The target was an RNase A-like domain-containing protein from Paraburkholderia.

Target sequence: MEHEARTLNGTGGHTLLKHVGKDEAWLRQRLKDEPWIPAATSFKDQRTAERAISEVMMADADRIRLWARSTGMRAPLRITKHVSEDIGYGIVRKTGGLVMGNKVLVVLKGETYNGMPYYVLTAFVDL

Starting minibinder sequence: QRLRVEPVYLPGDRVRVTVRLGGRSVTFTRTDDSKVAIDKEENWVFFESPERTFFFDFNKPNQ

Predicted complex (target, then binder):
């Protein structure tokens, strides 16, 4: 039984991200249905999402290791970073247009998962 | 069973959001500068703004 896509710890897990390959109509409907989000975004595809998350995590590996060993690790670590190429797209509620994105927000949760002291709680294209 | 998400529209393009499961709830106000992720299957809320950041997991007792 596969889990729904929600996390990736960088080891090639089976979890798929929920907002991958969505078209513009889907994104606009999501904004109508979910007034609590300031933007509706999507990665281009699963491979692109995994590559982008890995790039972010490798770039901040020292910060992640320090956080993972701290006594305050109960607070999630939030990493925002521009990556080298456009990896997704979305619609910002305030402006309404479909735009490309190359910034990723990755949220790590400090609970042991699959042999690691943390896991990717969520990740999305940050517009 | 499932999170209930209850938005209330406020002046200035703000939305006060209450998320409930059972007898527990969290409330935050979404603005254009907020980051919001809610997972109704895993029962958690992530919220970040310039003023406030929190994570609340309804599946964990006494967070």
């Amino acid at each position: 039984m596969e889990h729904e896509a929600r996390t990736l710890n960088g080891t090639g897990g089976h979890t798929l991200l929920k907002h991958v390959g969505k078209d513009e109509a889907w994104l606009r409907q999501r904004l109508k249905d979910e007034p609590w989000i300031p933007a509706a975004t999507s990665f281009k595809d699963q491979r692109t999402a995994e590559r982008a998350i890995s790039e972010v995590m490798m770039a901040d590996a020292d910060r992640i290791r320090l956080w993972a060993r701290s006594t305050g690790m109960r607070a999630p670590l939030r990493i925002t970073k521009h990556v080298s190429e456009d990896i997704g797209y979305g619609i910002v509620r305030k402006t309404g247009g479909l735009v490309m994105g190359n910034k990723v927000l990755v949220v790590l949760k400090g609970e042991t998962y699959n042999g690691m002291p943390y896991y990717v709680l969520t990740a999305f294209v940050d517009l | 069973q499932r999170l209930r998400v209850e938005p209330v529209y406020l002046p200035g393009d703000r939305v006060r959001v209450t998320v409930r499961l059972g007898g527990r709830s969290v409330t935050f106000t979404r603005t254009d500068d907020s980051k919001v992720a809610i997972d109704k299957e895993e029962n958690w809320v992530f919220f970040e703004s310039p003023e406030r950041t929190f994570f609340f997991d309804f599946n964990k007792p006494n967070q």

All structures and binding effects were computed rather than measured, and may be mistaken.

The first design combined Thr31Val and Ile38Lys, and predicted binding was greatly reduced. No reliable pose emerged. Loop residue Thr31 had only grazed target Pro38, whereas Ile38, in the binder's fourth strand, had packed against target Trp36. Placing a charge beside that aromatic ring may have been the costlier change.

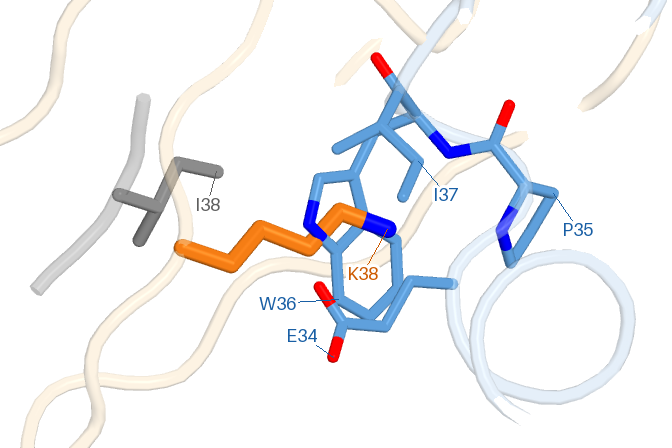
Ile38Lys overlaid on the earlier pose near target Pro35, Trp36 and Ile37, with the old side chain gray, the new one orange and target residues blue. Throughout, dashed lines are the polar contacts of just the one model drawn; the text counts only contacts that most of the models share.

With Arg30Glu and Thr31Met, the modelled grip loosened sharply, leaving no credible pose. Arg30, in the third strand, had hydrogen-bonded to the backbone of target Pro35 and lain against Trp36, Ile37 and Pro38. Glutamate could not donate that bond, which perhaps outweighed any relief of repulsion from target Arg93.

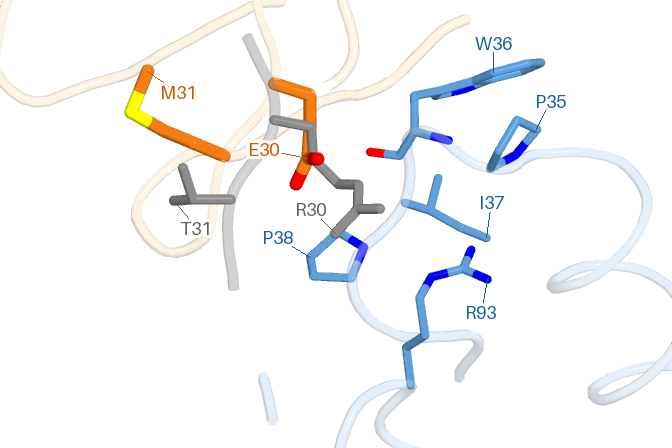
Arg30Glu and Thr31Met beside target Pro35 to Pro38 and Arg93.

For Val36Ala with Glu41Asp, predicted binding was far down, and the pose became uncertain. Binder Val36 had contacted target Trp36 and Pro38, while loop residue Glu41 had formed a salt bridge with target Lys18. Both substitutions shortened a side chain, possibly leaving these partners out of reach.

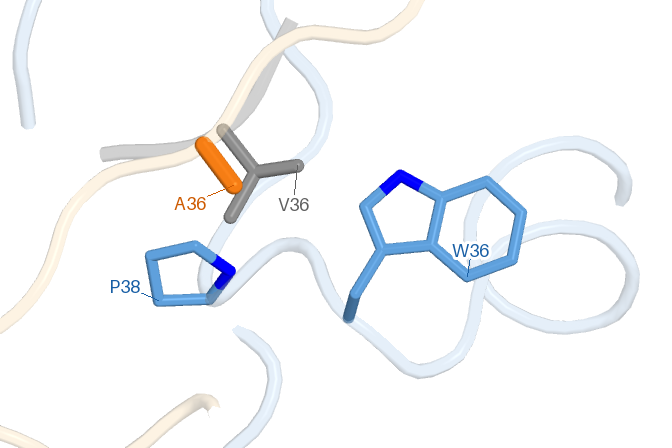
Val36Ala beside target Trp36 and Pro38.

Predicted binding improved after Asp32Leu and Lys60Glu, and this design became the baseline. Loop residue 32 gave up its salt bridge with target Lys94 but packed against both Arg93 and Lys94, whose long aliphatic stems can accommodate leucine. Residue 60 lost its bridge to target Glu111, while binder Asp57 gained one to Lys109. Either substitution could have supplied the benefit.

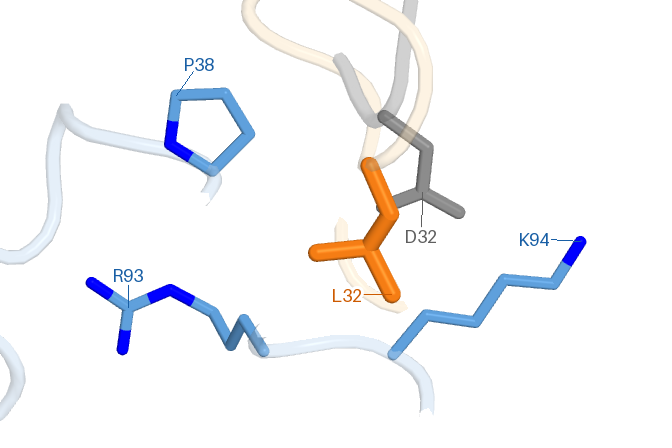
Asp32Leu beside target Pro38, Arg93 and Lys94.

The computed grip of the Pro7Gly, Thr31His and Lys35Gly variant was much looser, with no dependable pose. Pro7, in the first strand, had rested on target Pro35, and Lys35, in the fourth, had touched target Leu105 and paired with Asp126. Glycines would remove these contacts and might also destabilize the strands.

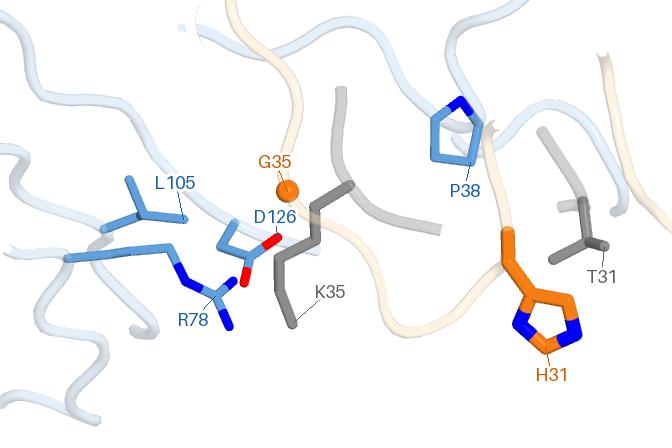
Lys35Gly and Thr31His near target Pro38, Arg78, Leu105 and Asp126.

Pro7Tyr with Val36Pro sent predicted binding far down. The complex could not be placed reliably. Both positions had contacted the target loop spanning Pro35 to Pro38, and proline at 36, lacking a backbone amide hydrogen, plausibly disrupted the binder's fourth strand.

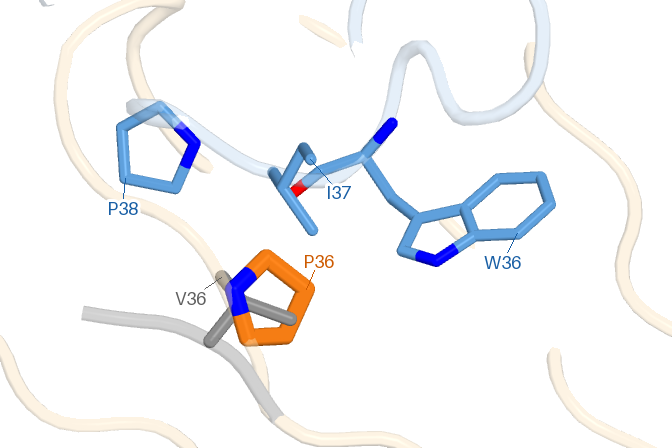
Val36Pro overlaid on the earlier pose beside target Trp36, Ile37 and Pro38.

Expected binding after Phe46Glu and Phe55Leu was greatly reduced, again without a settled pose. Phe46, in the fifth strand, had lain against target Arg78, and Phe55, in the sixth, against Pro76 and Leu121. Although glutamate could pair with arginine, this largely nonpolar surface seemed to favor hydrophobic bulk.

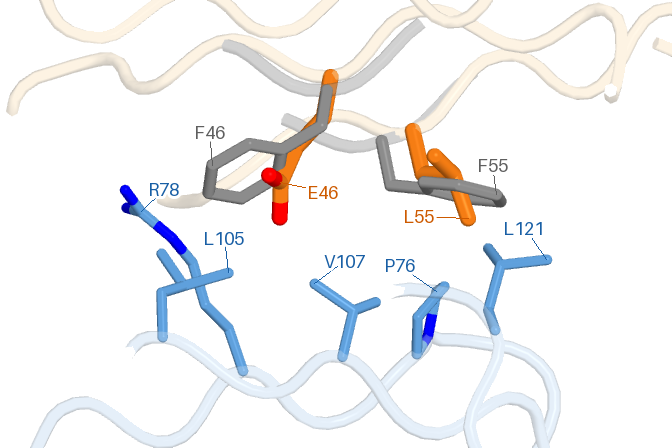
Phe46Glu and Phe55Leu near target Pro76, Arg78, Leu105, Val107 and Leu121.

Val15Ala with Leu32Asp loosened the modelled grip markedly and yielded no trustworthy pose. The reversion removed the leucine that had contacted target Arg93 and Lys94, but the starting design had held its pose with aspartate there. Second-strand Val15, which only brushed target Pro35, may therefore have supported the binder's fold.

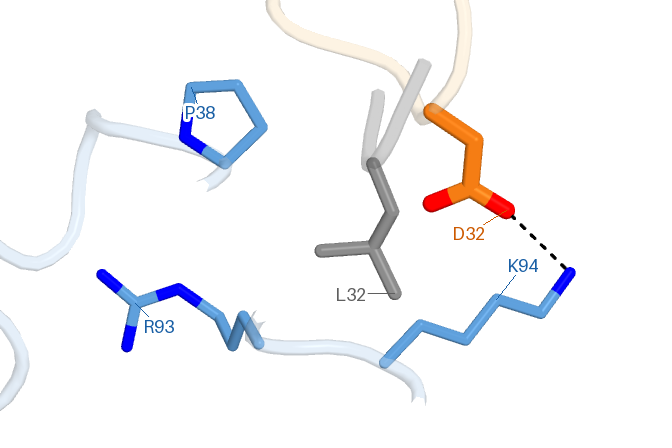
Leu32Asp beside target Pro38, Arg93 and Lys94.

For Val5Ile, Pro7Tyr and Thr53Glu together, predicted binding was up, and all were carried into the baseline. Ile5 stayed against target Trp36, while Tyr7 extended its position's contact from Pro35 to Trp36 as well. In the sixth strand, Glu53 turned simple packing on target Arg78 into a salt bridge. The contributions were inseparable, but tyrosine's presence here suggested that Val36Pro had caused the earlier loss.

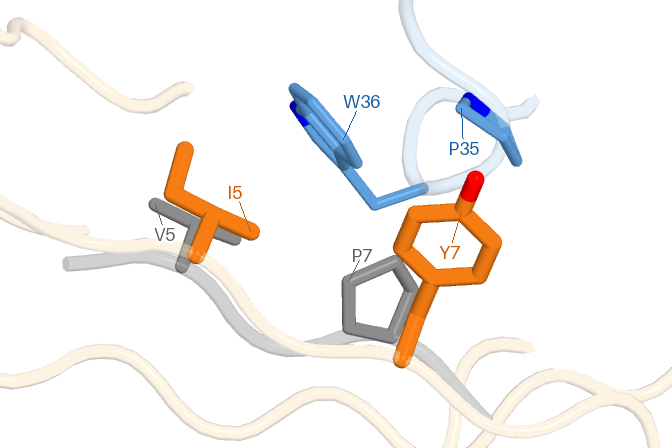
Pro7Tyr and Val5Ile beside target Pro35 and Trp36.

Predicted binding after Lys35Gly and Glu42Ser was greatly reduced, and no firm pose remained. Lys35 had paired with target Asp126 despite the nearby positive charge of Lys103, and loop residue Glu42 had touched target His14. The smaller replacements probably reached neither partner.

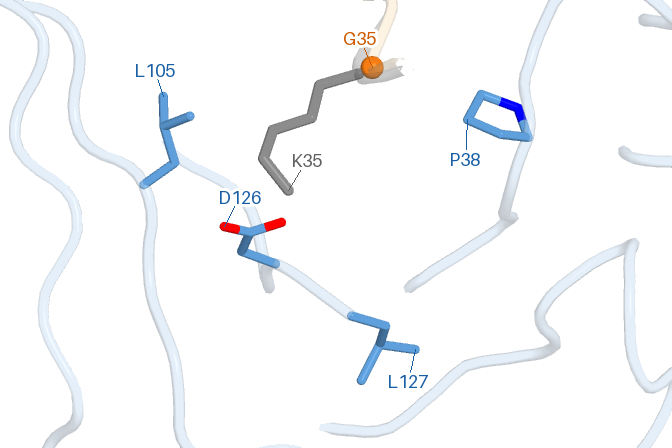
Lys35Gly overlaid on the earlier pose near target Leu105, Asp126 and Leu127.

The modelled grip of the Ala37Tyr, Glu42Asp and Phe46Met variant neither tightened nor loosened appreciably, so the baseline stood. Tyr37, in the fourth strand, covered target Leu105 and Phe124, where alanine had only skimmed Phe124. Met46 kept target Arg78 but exchanged Leu105 and Phe124 for Val107, and Asp42 lost contact with His14. Gains and losses may have cancelled.

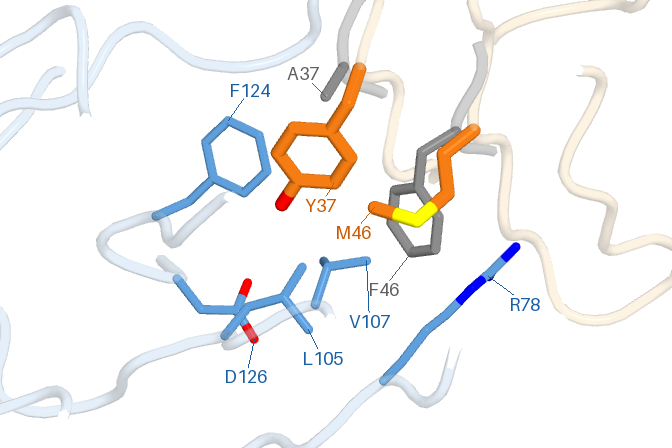
Phe46Met and Ala37Tyr near target Arg78, Leu105, Val107 and Phe124.

With Lys35Tyr and Glu42Thr, computed binding was far down and the pose unresolved. Tyrosine offered bulk but no charge for target Asp126, and threonine shortened the side chain that had met His14. This strengthened the case for Lys35, although it was never replaced alone.

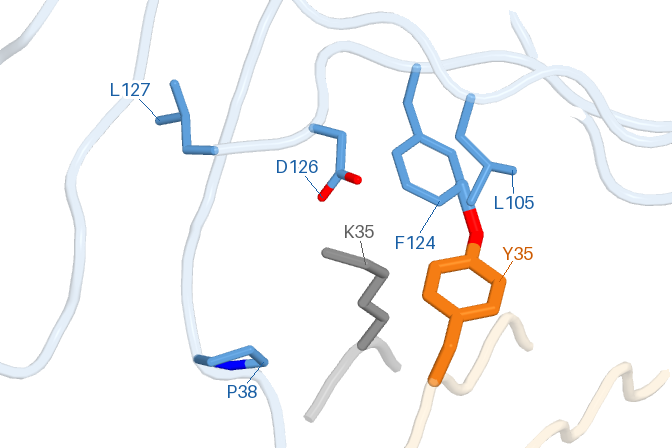
Lys35Tyr near target Leu105, Phe124, Asp126 and Leu127.

Arg30Ala with Trp44Tyr greatly reduced predicted binding and gave no convincing pose. Alanine could not make arginine's hydrogen bond to the target Pro35 backbone. Fifth-strand Trp44 had rested on target Leu121 and Thr122, where tyrosine's hydroxyl may also have been poorly accommodated.

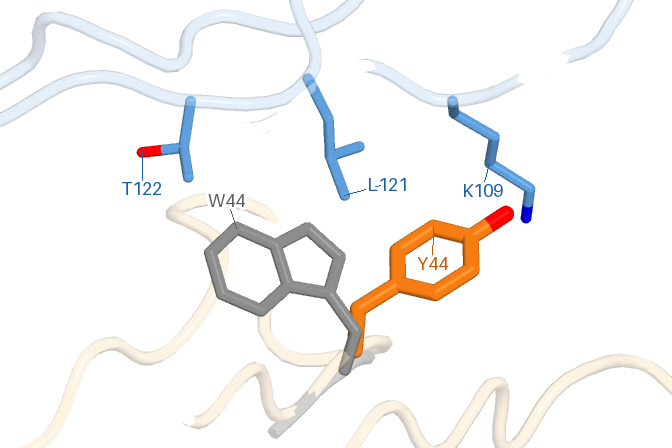
Trp44Tyr overlaid on the earlier pose near target Lys109, Leu121 and Thr122.

The computed grip loosened considerably with Arg30Lys, Thr31Ser and Leu32Val. The pose shifted, with Lys30 bonding to the backbone of target Trp36 instead of Pro35, Ser31 making no lasting contact, and Val32 leaving Arg93 and Lys94. Binder Val17 and Val36 also lost packing against the target's Trp36 loop. Conserving charge and hydrophobicity was apparently insufficient without the original shapes.

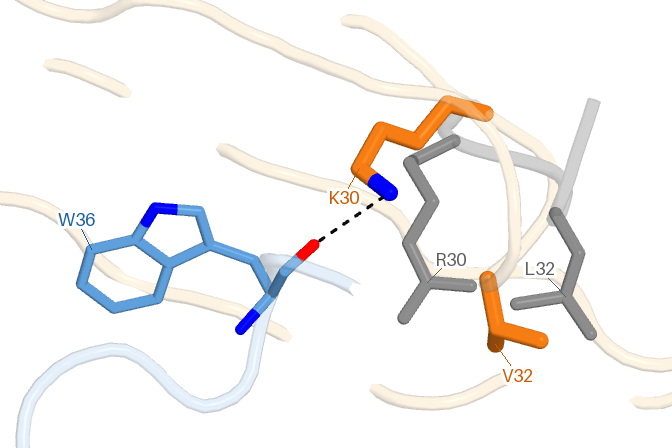
Arg30Lys and Leu32Val near target Trp36, with the old binder overlaid on the new pose.

For Tyr7Arg with Glu41Phe, expected binding was far down, with no reliable placement. The substitutions removed the ring lying on target Pro35 and Trp36 and the acid paired with target Lys18. Either mismatch could have been responsible.

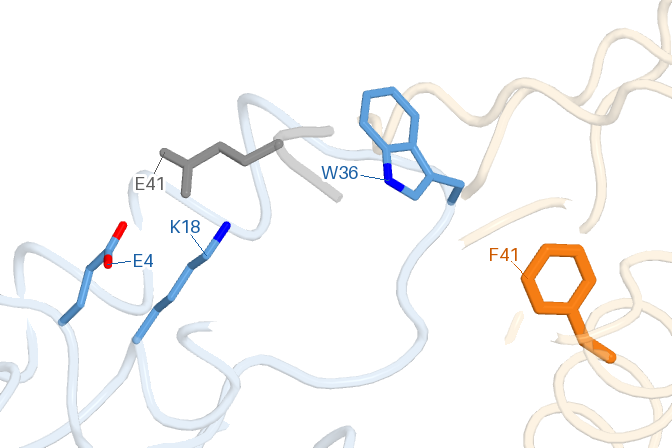
Glu41Phe overlaid on the earlier pose near target Glu4, Lys18 and Trp36.

Predicted binding after Tyr9Met and Glu60Arg was reduced. Arg60 formed a salt bridge with target Glu111, but first-strand Met9 only grazed Pro35, on which tyrosine had packed, and binder Phe46 lost target Phe124. The new charge pair seemingly did not compensate for the lost packing.

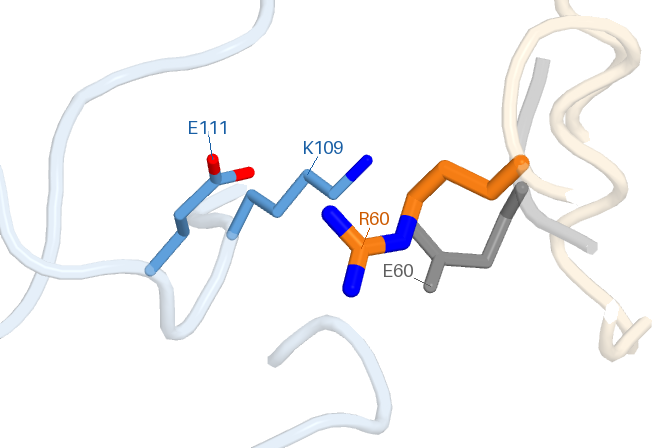
Glu60Arg beside target Lys109 and Glu111.

The modelled grip of the Trp44Phe and Phe46Met variant tightened, making it the baseline. Phe44 retained target Leu121 and Thr122, and Met46 retained Arg78, Leu105 and Phe124. Nearby, binder Ala37, Glu41 and Glu42 gained packing on target Phe124, Lys18 and Leu121, respectively, although binder Glu48 lost its bridge to Arg78. The slimmer side chains may have let the sheet settle closer.

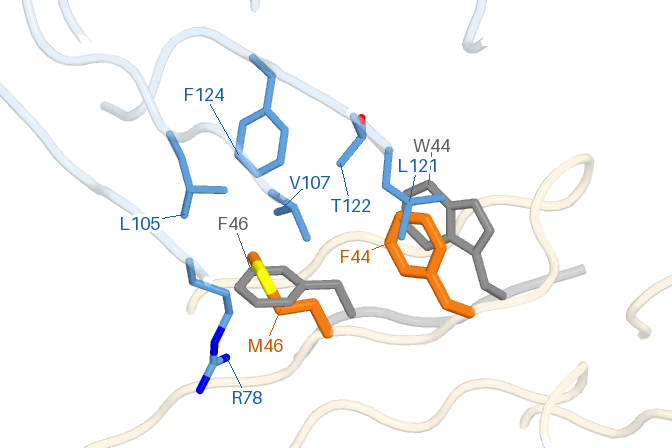
Phe46Met and Trp44Phe near target Arg78, Leu105, Leu121, Thr122 and Phe124.

For Arg30Val, Leu32Asp and Glu41Gln, predicted binding was down. Val30 touched target Trp36 but lost the Pro35 hydrogen bond, and neutral Gln41 forfeited the bridge to Lys18. Asp32 paired with target Lys94, but binder Asp33 lost its own bridge to that residue, so the exchange probably added little.

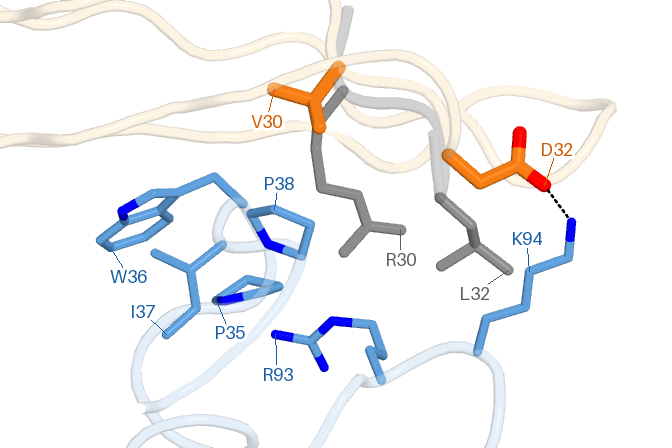
Arg30Val and Leu32Asp near target Pro35 to Pro38, Arg93 and Lys94.

The best design overall thus carried Val5Ile, Pro7Tyr, Asp32Leu, Trp44Phe, Phe46Met, Thr53Glu and Lys60Glu. It had a confidently modelled interface and was predicted to bind far better than the starting design.

Final sequence: QRLRIEYVYLPGDRVRVTVRLGGRSVTFTRTLDSKVAIDKEENFVMFESPEREFFFDFNEPNQ

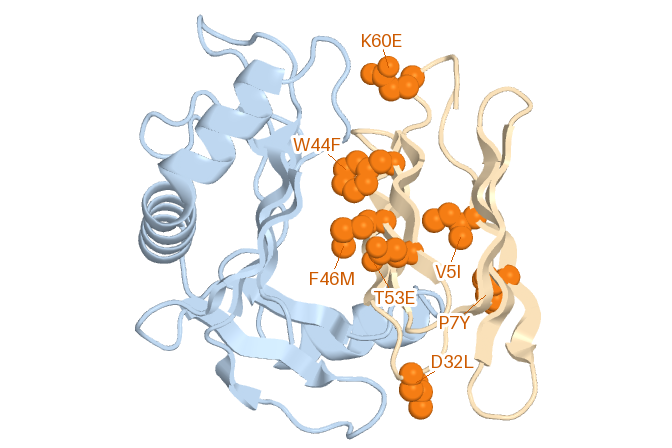
The final complex, with the target pale blue, the binder pale orange and side chains differing from the start as orange spheres.

The predictions favored a binder that covered two hydrophobic regions, although every design combined substitutions and individual preferences remained inferences. Around target Pro35, Trp36 and Pro38, they favored aliphatic residues at binder positions 5, 17, 36 and 38, tyrosines at 7 and 9, and Arg30 for its backbone hydrogen bond, with Leu32 against neighboring Arg93 and Lys94. On the surface formed by target Pro76, Arg78, Leu105, Val107, Leu121 and Phe124, they favored nonpolar side chains such as Phe44, Met46 and Phe55.

At the margins, the preferred arrangement was complementary charge: binder Lys35 for target Asp126, Asp39 and Glu41 for Lys18, Asp33 for Lys94, and Asp57 and Glu60 for Lys109. The predictions argued against replacing Arg30, Lys35 or Glu41, introducing glycine or proline into the fourth strand, placing charges at hydrophobic contacts, and sacrificing packing for an additional salt bridge.